# Fitting a nanobody to ribosomal protein L29

The target is 50S ribosomal protein L29 from Bacteria candidate phyla: MADGILSLQELERSRRQHIRELKLIERMTDEQFEIFKKNFSLGVCDPKIRRREAIEVLKSMILTNLSLQRQKETQSG

The starting nanobody is: QVQLQESGGGLVEAGGSLRLSCLGSGLSSILSYYGWFRQAPGKEREFVASIFTIVGITNYADSVKGRFTISRDNAKNTVYLQMSSLKPEDTAVYYCAGLDLLSRYVWGQGTQVTVSS

Modelled complex:
Amino acid sequence: MADGILSLQELERSRRQHIRELKLIERMTDEQFEIFKKNFSLGVCDPKIRRREAIEVLKSMILTNLSLQRQKETQSG
Amino acid sequence: QVQLQESGGGLVEAGGSLRLSCLGSGLSSILSYYGWFRQAPGKEREFVASIFTIVGITNYADSVKGRFTISRDNAKNTVYLQMSSLKPEDTAVYYCAGLDLLSRYVWGQGTQVTVSS
């Protein structure tokens, strides 16, 4: 297991989960999000997070994930 | 391995100020989130402040809003908690936490803050 080193498989799996979460959250009301976030990683980490903020953070995490994947693929090439 | 280490705790009089630091080591540059939490004896750990590093979104517990400020120095992989107008109720062990791109949590060992009346 790569402690502290992110494999391409781990990056892809996490990105797919974050995309799924983003799609769910985008279709929720703010009321539904308050219930949802109690067991959602960003909501556990930041119980004051608002739905629009969670959307923005998830988008940034997905983009950062893609950038890291491309770096790893380029360095292997 | 990502590791977080807090510093800057100590004893301070009510009304005083302290600045806590959270230094990341290892692959800490991949953390998308830093948070400060605190725990007083006999109480549950509670959220204090958060910063999402790339987007710069910050949030605060109601009890500290207006008195505490979280910030990050991206070049140094260090997150700060500037605490002012300290009250005896702020006495606690303060923990730094992070969340990586795999949504895995990393915690520091804590630093004691004691506010005397």

The site centres on a target loop carrying D46, K48 and I49, flanked by helices bearing L42, C45 and E53 through L68. The target's N-terminal region adds further surface. Each chain is numbered sequentially, without an antibody numbering scheme. All structures and binding changes here come from computation, not experiment.

## CDR2 and neighbouring loops

Problem: The binder's F52 rests against target L42, D46, I49 and V57. What does F52W do?

Solution: It brings a predicted gain and becomes the current lead. W52 keeps those partners, reaches C45 and hydrogen-bonds to D46. Tryptophan's broad ring and NH group probably suit a greasy patch with an acidic rim.

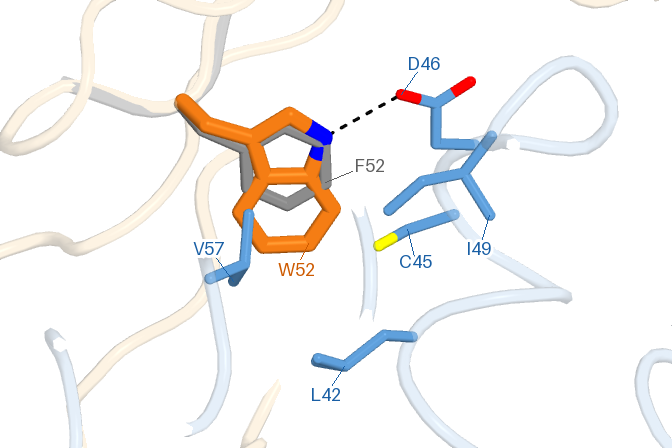
F52W beside target L42, C45, D46, I49 and V57, with the old side chain gray, the new one orange and target residues blue. Only one of the repeated predictions is pictured each time, with dashes for its possible hydrogen bonds; some don't hold up in repeat predictions, and the text doesn't count them.

Problem: Binder V55 only grazes target E56, V57 and S60. How does V55Y fare?

Solution: Predicted binding is sharply reduced. Y55 leans on E56, while binder I54 loses target T64. The bulky ring may displace the tip of CDR2.

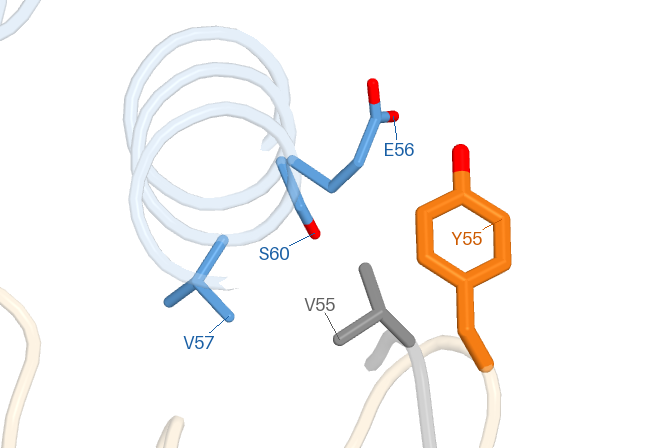
V55Y with target E56, V57 and S60.

Problem: What about Y33E+W52K? Binder Y33 touches target C45 and hydrogen-bonds to its backbone, while W52 covers the greasy patch.

Solution: The variant scores far below the current lead, with no reliable bound pose. Burying charges where aromatic rings sat could be costly, though this pair cannot separate the two effects.

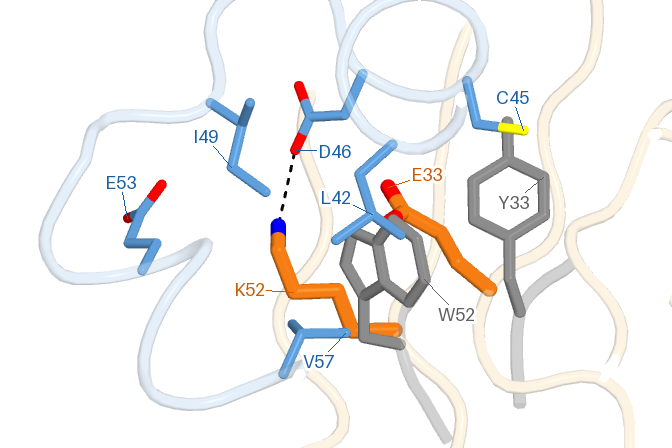
Y33E+W52K with target L42, C45, D46, I49, E53 and V57.

Problem: Binder I54 meets target S60 and T64, next to the lightly engaged V55. What follows from I54L+V55W?

Solution: A large predicted loss follows, and the binder's placement is uncertain. Crowding at 55 would echo V55Y, but the reshaped side chain at 54 may also matter.

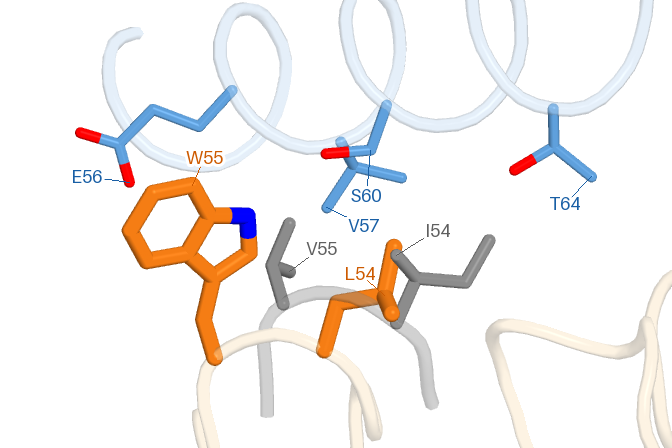
I54L+V55W with target E56, V57, S60 and T64.

Problem: W52Y exchanges the binder ring that hydrogen-bonds to target D46 for another polar aromatic. How do they compare?

Solution: Tyrosine scores below tryptophan. It retains most of the packing and bonds to the target's L42 backbone, but loses C45 and the D46 hydrogen bond, suggesting a less complete fit.

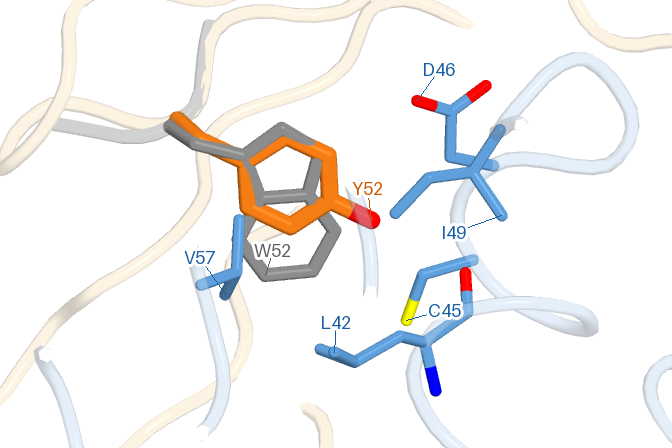
W52Y with target L42, C45, D46, I49 and V57.

Problem: Binder N59 hydrogen-bonds to target D46 and E53 and touches K48. What happens with N59G?

Solution: The mutation is predicted to diminish binding. Glycine makes no lasting contact, so the amide bridging the two acids appears useful.

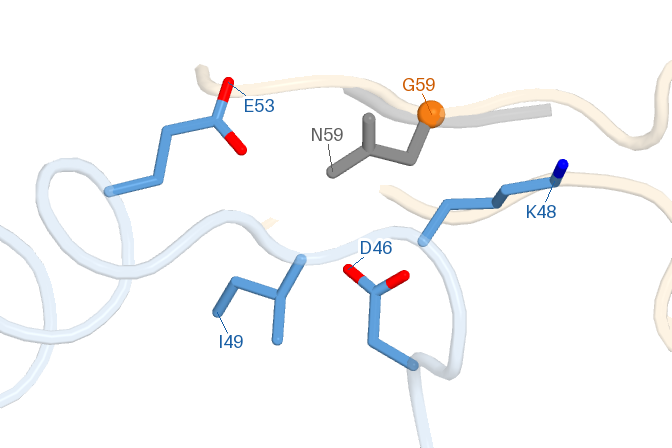
N59G with target D46, K48, I49 and E53.

Problem: In CDR3, L99 just brushes target L42 and C45. What is the effect of L99T?

Solution: Predicted binding falls steeply, and no dependable pose emerges. Such light contacts do not explain the drop; perhaps leucine supports the binder's own loop structure.

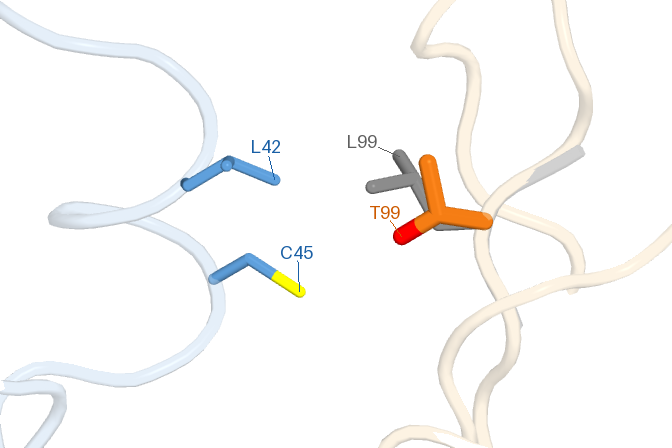
L99T with target L42 and C45.

Problem: In CDR1, S28 has no persistent partner on the target. Does S28A matter?

Solution: Predicted binding is essentially unchanged, and serine stays. Alanine finds no partner either, which probably explains the tolerance.

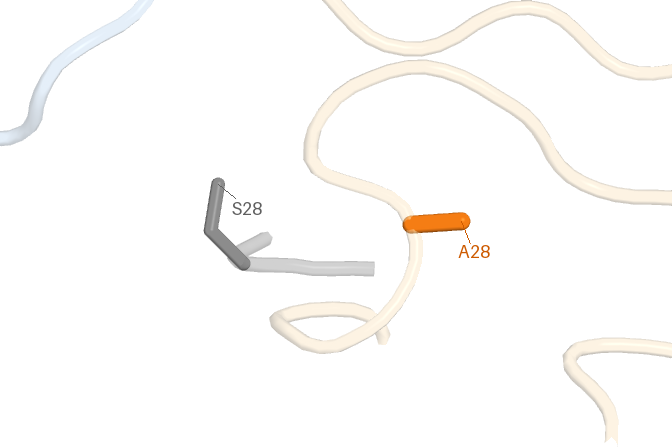
S28A, with the old binder laid onto the new pose and no target residue near enough to draw.

Problem: Binder W52 spans target L42, C45, D46, I49 and V57. How does W52T do?

Solution: It scores far below the current lead and cannot be placed reliably. Threonine is probably too short to cover this surface.

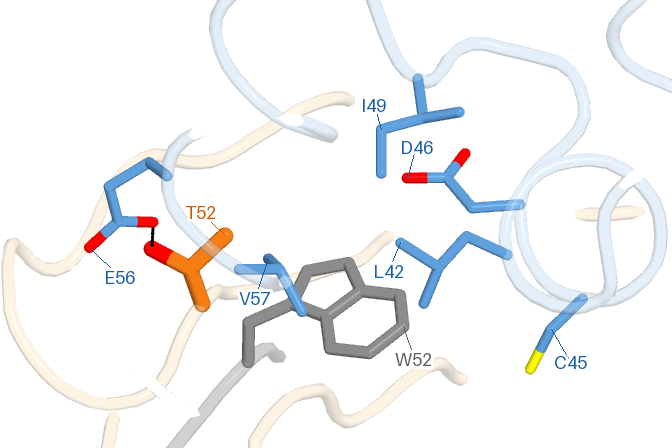
W52T with target L42, C45, D46, I49, E56 and V57.

Problem: And W52S, which offers the same target patch an unbranched, hydroxyl-bearing side chain?

Solution: This too is a large predicted loss without a trustworthy pose. A hydroxyl apparently cannot replace aromatic packing. The current lead still carries only F52W.

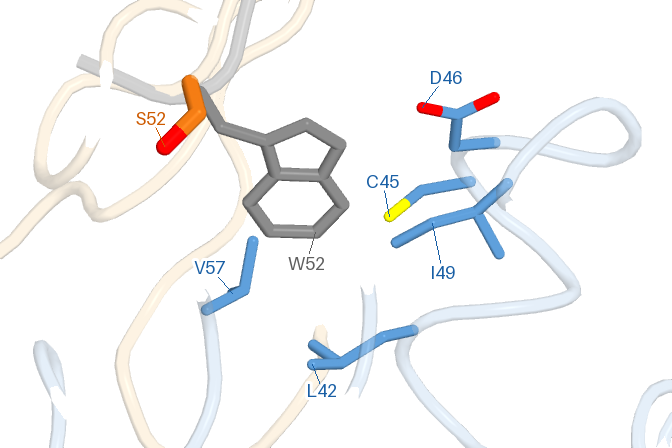
W52S laid onto the earlier design's pose, with target L42, C45, D46, I49 and V57.

## CDR3 and CDR1 along the helices

Problem: Binder L101 touches target T64 and makes a backbone hydrogen bond to S14. Binder Y105 lies against target C45 and bonds to its backbone. What does L101I+Y105Q do?

Solution: Predicted binding is improved, and both mutations join the current lead. I101 contacts target L6, T64 and L68, and binder L102 picks up L11 and S14, while Q105 only skims C45. Better hydrophobic packing by CDR3 is a plausible cause, but neither mutation is tested alone.

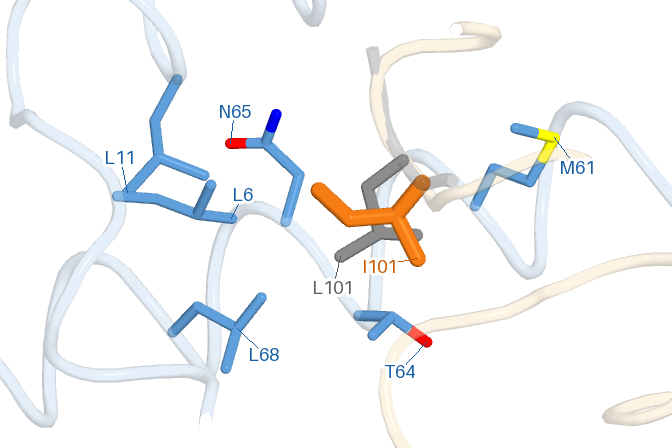
L101I with target L6, L11, M61, T64, N65 and L68.

Problem: Binder S32 sits against target M61. What comes of S32V?

Solution: It is predicted to boost binding and is carried forward. V32 still touches M61, and binder I101 gains target N65. Valine's methyl groups likely suit methionine better than a hydroxyl does.

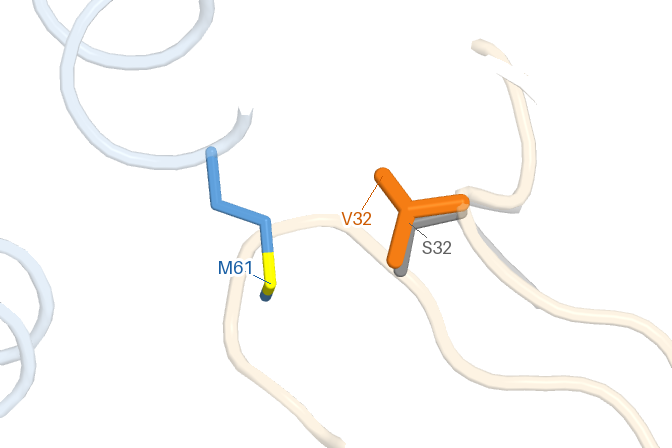
S32V with target M61.

Problem: Binder I101 now lies across target M61, T64, N65 and L68. How does I101S compare?

Solution: It scores below the current lead. S101 keeps only T64, which binder I54 stops touching. This helix face seems to favor a larger nonpolar side chain.

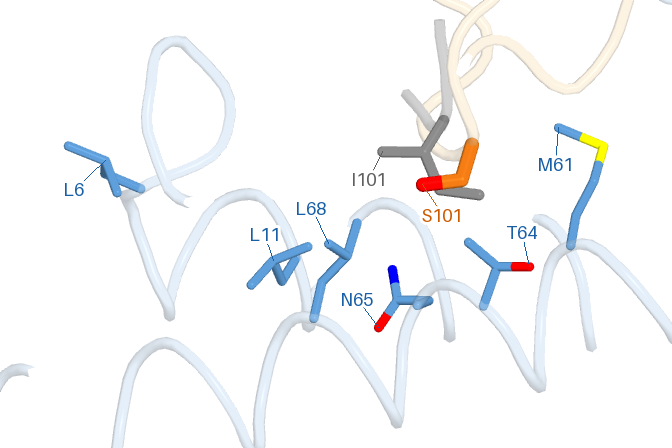
I101S with target L6, L11, M61, T64, N65 and L68.

## Around target C45 and D46

Problem: Binder Y33 still contacts target C45 and bonds to its backbone. What does Y33E do alone?

Solution: Predicted binding holds about level, and tyrosine is retained. E33 touches C45 without the hydrogen bond, so that bond looks dispensable. This points to W52K as the likelier cause of the earlier paired loss, although the background has since changed.

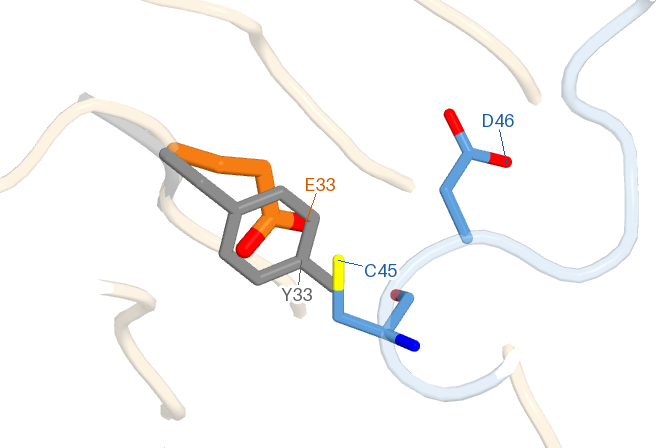
Y33E with target C45 and D46.

Problem: Binder S50 nestles against target D46 and hydrogen-bonds to it. What about S50D?

Solution: The predicted loss is large, with no convincing pose. Aspartate probably replaces a hydrogen bond with repulsion between two negative charges.

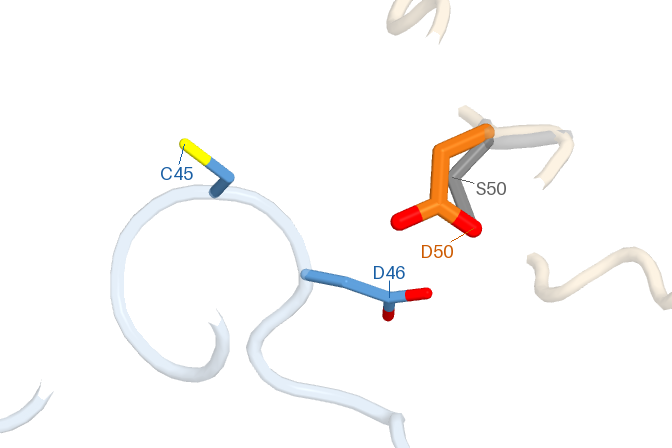
S50D laid onto the earlier design's pose, with target C45 and D46.

Problem: Binder N59 links target D46 and E53. How does N59H fare?

Solution: It scores about the same as the current lead and is not adopted. H59 bonds to both acids and adds target I49, though binder I54 loses S60 and T64. Together with N59G, this suggests that hydrogen bonding matters more here than exact shape.

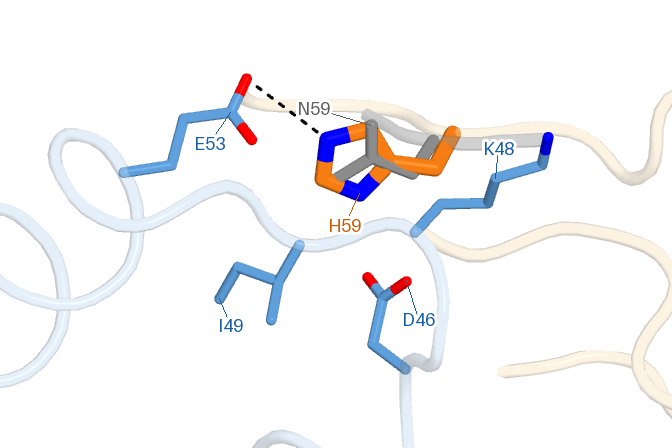
N59H with target D46, K48, I49 and E53.

## The whole interface

The best design carries F52W+L101I+Y105Q+S32V, a large predicted gain over the start: QVQLQESGGGLVEAGGSLRLSCLGSGLSSILVYYGWFRQAPGKEREFVASIWTIVGITNYADSVKGRFTISRDNAKNTVYLQMSSLKPEDTAVYYCAGLDILSRQVWGQGTQVTVSS

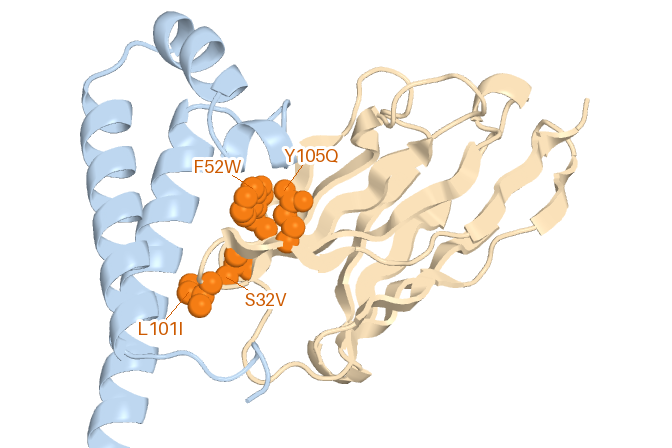
The final complex, with the target pale blue, the binder pale orange and the mutated side chains as orange spheres.

The predictions favor tryptophan at binder position 52, covering target L42, I49 and V57 while bonding to D46. Around it they favor hydrogen-bond donors facing the target's acids: serine at 50, and asparagine or histidine at 59. Along the target helix from M61 to L68, they prefer nonpolar side chains, with valine at binder position 32 and isoleucine at 101 each beating serine. Binder positions 28 and 33 tolerate the mutations tried.

They argue against a small residue at 52, an acid at 50, glycine at 59 and threonine in place of L99, and probably against lysine at 52 and bulky aromatics at 55.